Side-chain replacements in a nanobody directed at the flagellar export chaperone FliS

The nanobody covers a largely helical surface of FliS from Desulfuribacillus alkaliarsenatis, where nonpolar side chains lie among charged and polar ones. Every structure described here, and every gain, loss or absence of effect, is a computational estimate and not a measurement.

Target sequence: MTATPEELTLLLYGGAVKFMKQTIACMKANNITEANTANQRAQAIFEELMCSLDQEGQPEMSQQLYNLYEYINYSLVDANIKKDPQIIEQMIEFTNELRSTWQEAIKLVRTKK

Starting nanobody sequence: QVQLVESGGGLVQAGGSLRLSCAASGSISSIVADGWYRQAPGKERELVAAIINFPGITYYADSVKGRFTISRDNAKNTVYLQMNSLKPEDTAVYYCAAVLRGSSDLYWGQGTQVTVSS

In silico complex, binder last:
């Protein structure tokens, strides 16, 4: 069984949220080394998403998504510098809304009448 | 239940422009994405353009890139398809569709005819 690109994207969003939650938990426990590691793992997921964008096939959508992922990664870096879990909480909310919307929107690609 | 009503179709010469509208009514607060499809006689319905309302991401089929623009007016619950530089091969019935949160199927409009003459 092979995940479609859309299913893989949803799994990656889920993984990023998991690592962002781990970052917050470590920050609250004053475990800075593990907070940095979890944050870097979340950033790596958004880097993977950026690298997998189909710039030639869907250049407008790809640029829009690239900008969103870059904003998230910039915010995760900022949160790590400031040790501010509220910034990461905002990124979790943003990623979950993107995940939920994406989950519904793939119906447009798969449906014929 | 959501009702979708298309308008703006018609006859236009090649190179011309049309703007299609799709007004939504009913239980509209759950609409998360909209699409425009078209179907020429004897062909399968194809997705032409889509907009994902959060955060406003747009998609276009290769055949319409650079010529068509999808947009959404959230206050009016209306999605638009601006069609420029029309070609005879754009002739089709155009349908709007909406994706509702939690729904298993798309909601469809009735369709509007676009005819592009040479």
């Amino acid at each position: 069984m092979t995940a479609t690109p859309e299913e893989l994207t949803l799994l990656l969003y889920g993984g990023a949220v998991k690592f962002m939650k781990q970052t917050i938990a470590c920050m609250k426990a004053n475990n800075i080394t593990e907070a940095n590691t979890a944050n870097q793992r979340a950033q790596a997921i958004f880097e993977e998403l950026m690298c997998s964008l189909d710039q030639e096939g869907q250049p407008e959508m790809s640029q829009q998504l690239y900008n969103l992922y870059e904003y998230i990664n910039y915010s995760l870096v900022d949160a790590n510098i400031k040790k501010d879990p509220q910034i990461i909480e905002q990124m979790i909310e943003f990623t979950n809304e993107l995940r939920s919307t994406w989950q519904e929107a793939i119906k447009l690609v798969r449906t014929k009448k | 239940q959501v009702q979708l009503v298309e308008s703006g179709g018609g006859l236009v010469q090649a190179g011309g422009s049309l703007r299609l509208s799709c007004a939504a009514s009913g239980s509209i607060s759950s609409i998360v994405a909209d699409g425009w499809y078209r179907q020429a006689p004897g062909k399968e319905r194809e997705l032409v353009a889509a907009i994902i309302n959060f955060p406003g991401i747009t998609y276009y089929a290769d055949s319409v890139k650079g010529r068509f623009t999808i947009s959404r007016d959230n206050a009016k619950n209306t999605v638009y398809l601006q069609m420029n530089s029309l070609k005879p091969e754009d002739t089709a019935v155009y349908y709007c569709a909406a994706v509702l949160r939690g729904s298993s199927d798309l909601y469809w409009g009735q369709g509007t005819q676009v005819t592009v003459s040479s």

Residues are numbered sequentially along each chain, without an antibody numbering scheme. At the start, the binder's CDR2 lies against target M61, Q64, L65, L68, F94 and L98, while CDR1, CDR3 and part of the framework meet the helix bearing target S100 to L108. Each candidate is compared with the template, meaning the best design so far. All replacements are in the binder.

1. S103→K in CDR3 is predicted to be tolerated, and the template stays as it is. Position 103 hydrogen-bonds to target K107 through its backbone, which lysine does as well as serine. Binder L106 loses its packing against K107, at no evident cost.

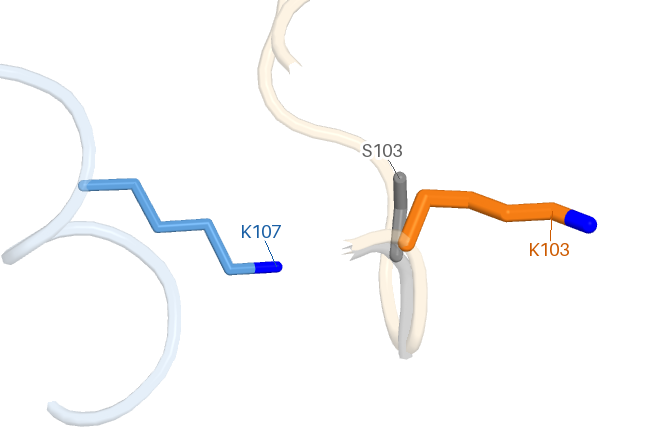
S103→K beside target K107, with the old side chain in gray, the new one in orange and the target in blue. These views use one predicted model apiece and draw its polar contacts as dashes; only those that persist from model to model count as bonds in the text.

2. P55→K in CDR2 is predicted to improve binding and enters the template. Proline touches target L68, whereas lysine reaches both L68 and F94, probably using the hydrocarbon part of its long side chain. Binder F54 also gains contacts with target L68 and T101, and the backbone of binder G56 now bonds to target Q64. Removing the proline ring may let the whole loop settle more closely.

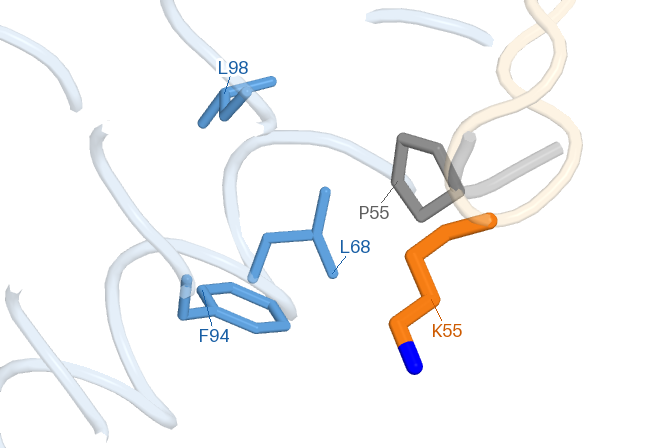
P55→K with target L68, F94 and L98.

3. With I52→A and G56→S in CDR2 and S103→E in CDR3, predicted affinity rises, and all three are carried forward. Alanine gives up the isoleucine's packing against target T101, W102 and A105, only grazing T101. Binder F54 also loses target L68, and binder I57 loses L65. Positions 56 and 103 keep their backbone bonds to target Q64 and K107. Glutamate may complement the positive charge of K107, but the contacts do not explain the gain, and no single replacement can be credited.

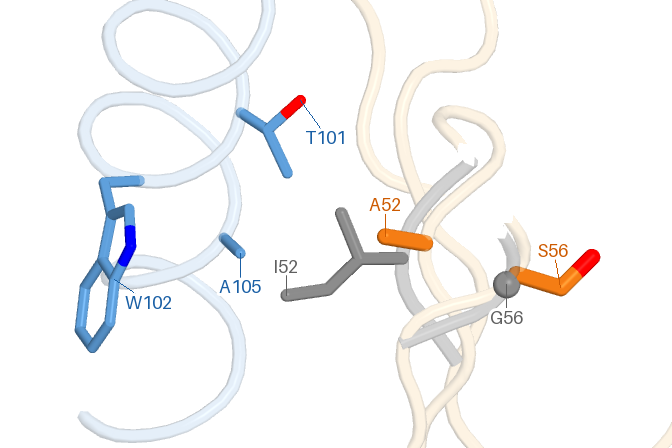
I52→A and G56→S with target T101, W102 and A105.

4. The CDR1 pair A33→V and D34→T is predicted to be advantageous and joins the template. Both original residues make only marginal contact with target L108. Valine rests against A105 and L108, while threonine has no lasting target contact. A larger nonpolar group plausibly fills space beside the helix, although removing the aspartate's charge could also contribute.

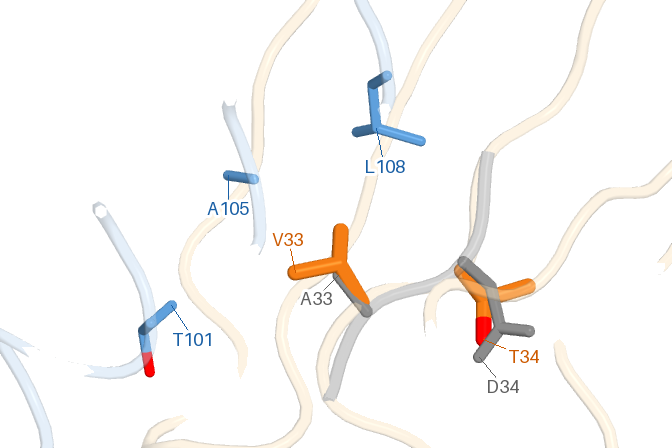
A33→V and D34→T with target T101, A105 and L108.

5. Combining T58→N in CDR2 with R101→Y and G102→Y in CDR3 is predicted to impair binding severely, so the template is retained. The candidate cannot be placed reliably on the target. In the template, T58 bonds to target Q64 through backbone and side chain, R101 bonds to target S100, and the G102 backbone bonds to target E104. Two bulky rings could disrupt the CDR3 turn, and asparagine could misalign the bonding to Q64, but these effects cannot be separated.

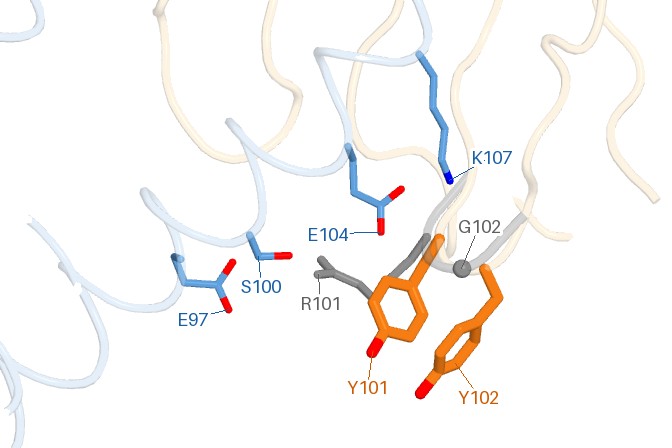
R101→Y and G102→Y laid onto the earlier design's pose, with target E97, S100, E104 and K107.

6. F54→N in CDR2 with E103→S in CDR3 gives a far poorer predicted binder, with no dependable binding mode, and is set aside. The template's F54 lies against target F94, L98 and E97, a mostly nonpolar patch that a small amide would cover poorly. Serine at 103 supported the backbone bond to target K107 in earlier designs, so loss of the aromatic ring is the likelier cause.

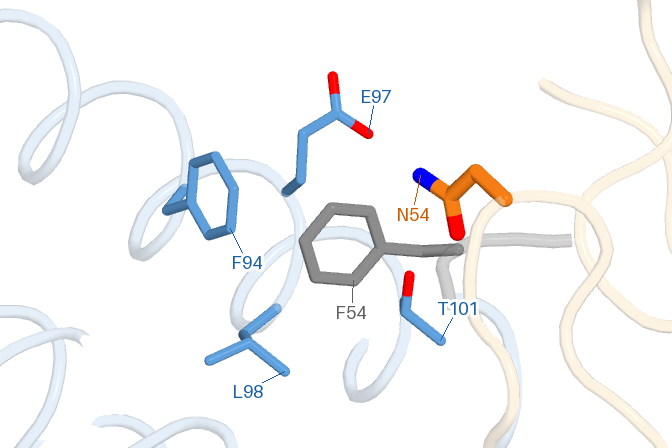
F54→N laid onto the earlier design's pose, with target F94, E97, L98 and T101.

7. Predicted affinity falls sharply with K55→N in CDR2 and R101→K in CDR3, and neither is kept. The candidate's position on the target is uncertain. Asparagine lacks the long hydrocarbon segment that K55 lays against target L68 and F94. Lysine at 101 preserves the charge but has less reach and fewer hydrogen-bond donors than the arginine that meets target S100. Either change could be responsible.

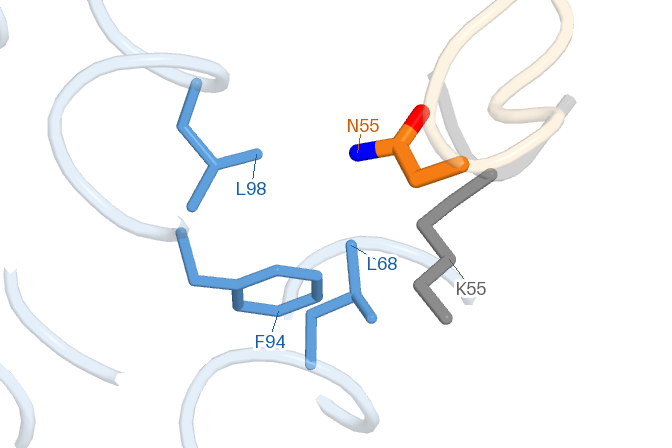
K55→N with target L68, F94 and L98.

8. Y59→T in CDR2, together with L100→V and S104→G in CDR3, is predicted to be highly damaging, and the template is unchanged. No convincing complex emerges. The template's Y59 rests on target Q58, whereas L100 only brushes target E104 and K107, and S104 only brushes K107. Threonine removes a broad packing surface and glycine may loosen CDR3, but the candidate does not distinguish these explanations.

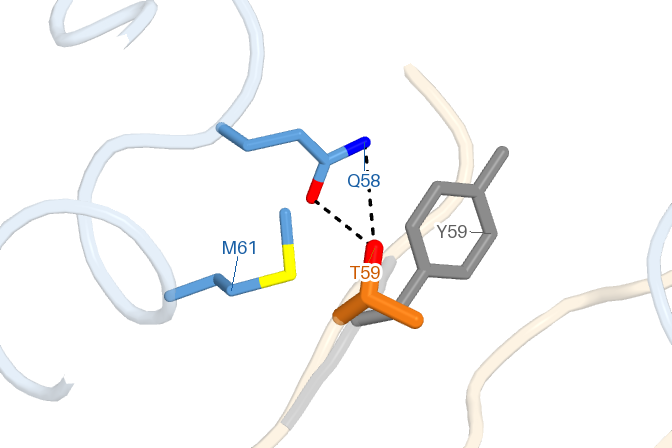
Y59→T with target Q58 and M61.

9. The CDR2 replacements F54→W and T58→L are predicted to impair binding greatly and are dropped. The model settles on no reliable arrangement. Tryptophan remains aromatic but may be too large for the site that F54 occupies against target F94, E97 and L98. Leucine has no hydroxyl to sustain the threonine's side-chain bond to target Q64.

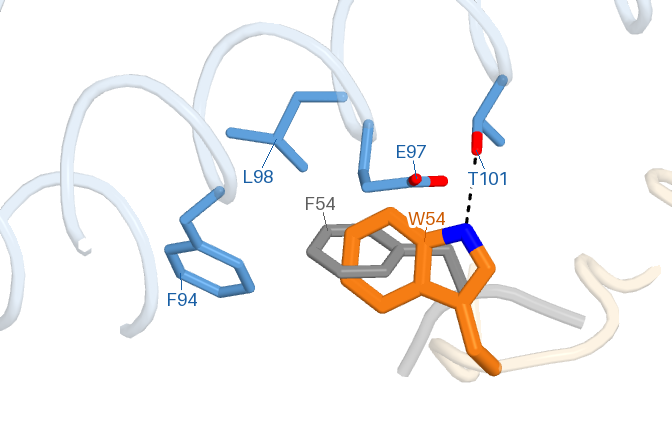
F54→W with target F94, E97, L98 and T101.

10. L100→V and S104→E in CDR3 yield a better predicted binder, which becomes the template. Valine, like leucine, makes only slight contact with target E104 and K107. Binder position 104 goes from a glancing contact with K107 to a salt bridge with target R110, the most plausible source of the gain. Since valine is accommodated here, the loss in candidate 8 more probably arises from Y59→T or S104→G.

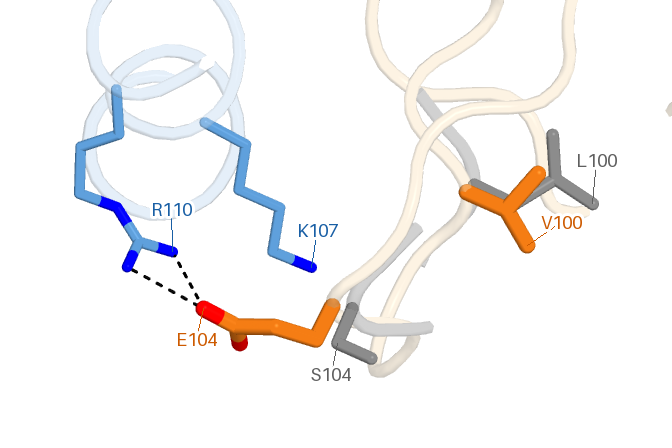
L100→V and S104→E with target K107 and R110.

11. With V32→A in CDR1 and K55→P in CDR2, predicted affinity falls, and the template stands. Alanine keeps the valine's contact with target E104 but loses T101. Proline touches target L68, F94 and now L98, and CDR2 gains contacts with target T101, L65 and M61. However, binder F54 loses target L98, and the backbone bonds from binder S56 to target Q64 and from binder G102 to target E104 disappear. As candidate 2 also suggests, proline may hold CDR2 in a less suitable shape.

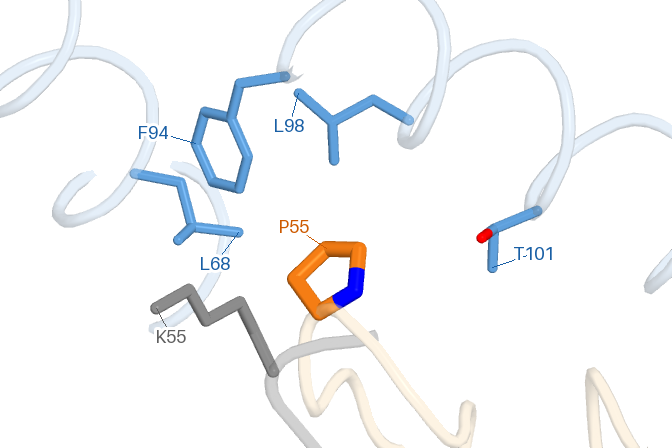
K55→P with target L68, F94, L98 and T101.

12. F54→I with T58→I, both in CDR2, is predicted to be strongly damaging and is not adopted. No trustworthy pose is found. Isoleucine is nonpolar but lacks the flat ring that F54 presents to target F94, E97 and L98. At 58 it preserves the threonine's branching while removing the hydroxyl that bonds to target Q64. Nonpolar character and branching alone thus appear insufficient at one or both positions.

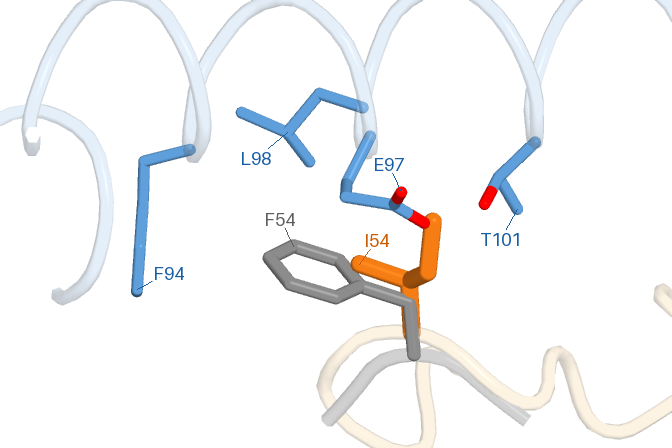
F54→I laid onto the earlier design's pose, with target F94, E97, L98 and T101.

13. I28→T and V32→A in CDR1 leave predicted affinity essentially unchanged and are not carried forward. Neither residue at 28 has a persistent target contact. Alanine at 32 again keeps target E104 and loses T101, and the bond from binder G102 to target E104 again disappears. These losses seem inexpensive, which points to K55→P as the main liability in candidate 11.

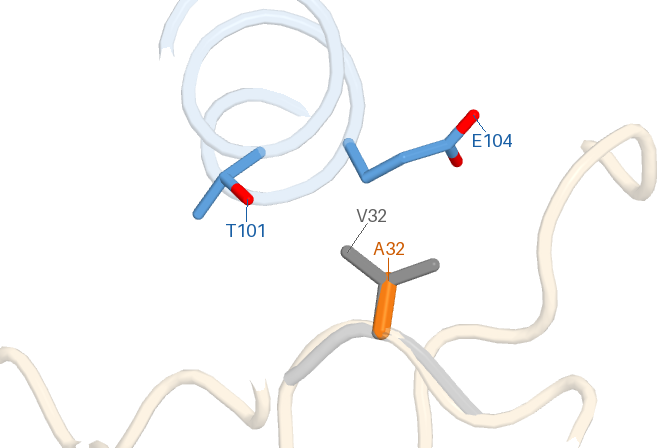
V32→A with target T101 and E104.

14. K55→H and I57→L in CDR2 make a poorer predicted binder, so the template is kept. Histidine retains the lysine's contacts with target L68 and F94. Position 57 shifts from target M61 and L68 to Q64 and L65, while binder F54 gains target T101 and binder T58 gains a bond to target E60. The additions evidently do not compensate. Lost coverage of M61 or the loss of lysine's flexibility and charge may account for the decline.

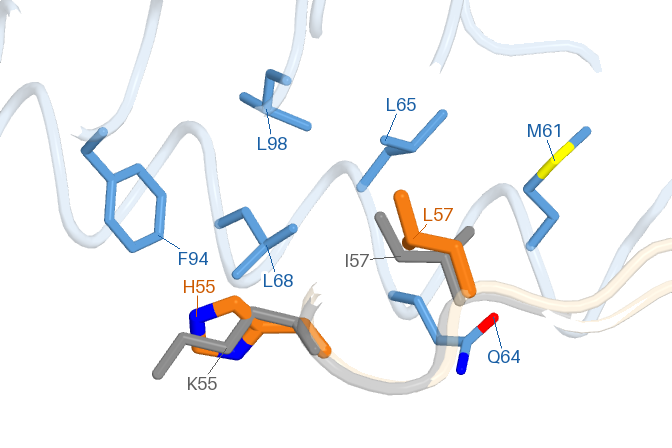
I57→L and K55→H with target M61, Q64, L65, L68, F94 and L98.

15. Y59→F in CDR2 is predicted to be tolerated, without displacing the template. Phenylalanine rests on target Q58 just as tyrosine does. The hydroxyl therefore appears dispensable, and the ring probably supplies the useful contact.

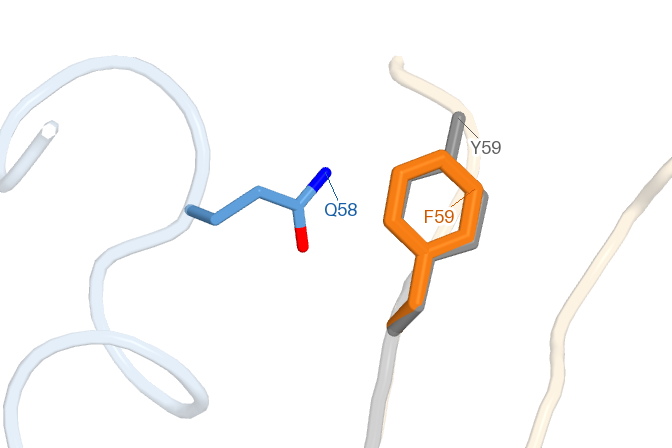
Y59→F with target Q58.

16. V100→I in CDR3 has little effect on predicted affinity, and valine stays. Marginal contacts with target E104 and K107 give way to a backbone bond to K107. That bond brings no clear benefit, and the position seems to accept aliphatic side chains of differing size.

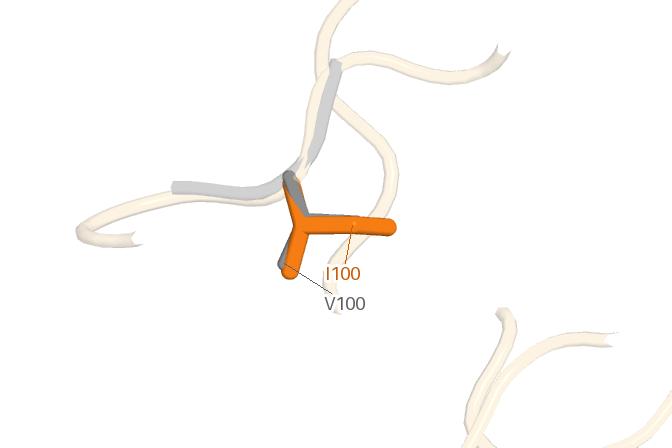
V100→I, with no target residue close enough to be drawn.

The best design is candidate 10, which carries A33→V, D34→T, I52→A, P55→K, G56→S, L100→V, S103→E and S104→E. It is a far better predicted binder than the starting nanobody, although its modelled interface is only moderately confident.

Final nanobody sequence: QVQLVESGGGLVQAGGSLRLSCAASGSISSIVVTGWYRQAPGKERELVAAIANFKSITYYADSVKGRFTISRDNAKNTVYLQMNSLKPEDTAVYYCAAVVRGEEDLYWGQGTQVTVSS

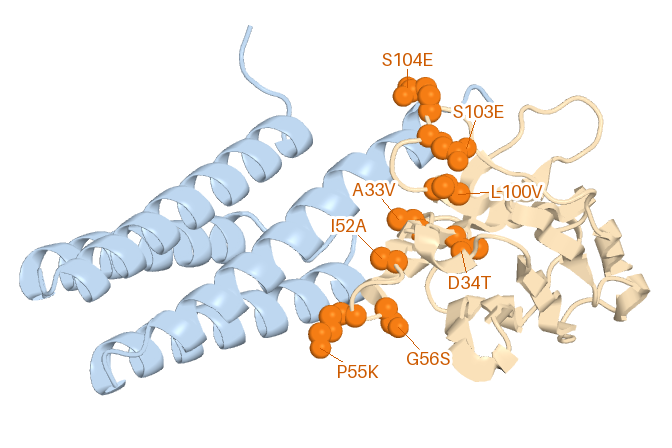
The final complex, with the target in pale blue, the binder in pale orange and side chains that differ from the start as orange spheres.

For this target, the predictions favor a CDR2 that covers the nonpolar patch with phenylalanine at 54 against target F94 and L98, lysine at 55 against L68 and F94, and isoleucine at 57 against M61 and L68. Beside the patch, they favor threonine at 58 to bond to target Q64 and either tyrosine or phenylalanine at 59 against Q58. Along the helix, the preferred binder has valine at 33 and framework Y37 against target L108, arginine at 101 for target S100, glycine at 102, and glutamate at 104 to pair with target R110. Binder positions 28, 32, 100 and 103 appear more permissive, and 52 need not be bulky.

The predictions argue against proline at 55 and against combinations that replace F54, T58 or R101, shorten K55, add bulk at 102 or remove the ring at 59. Most of these preferences rest on replacements made together, so the contribution of each position remains an inference.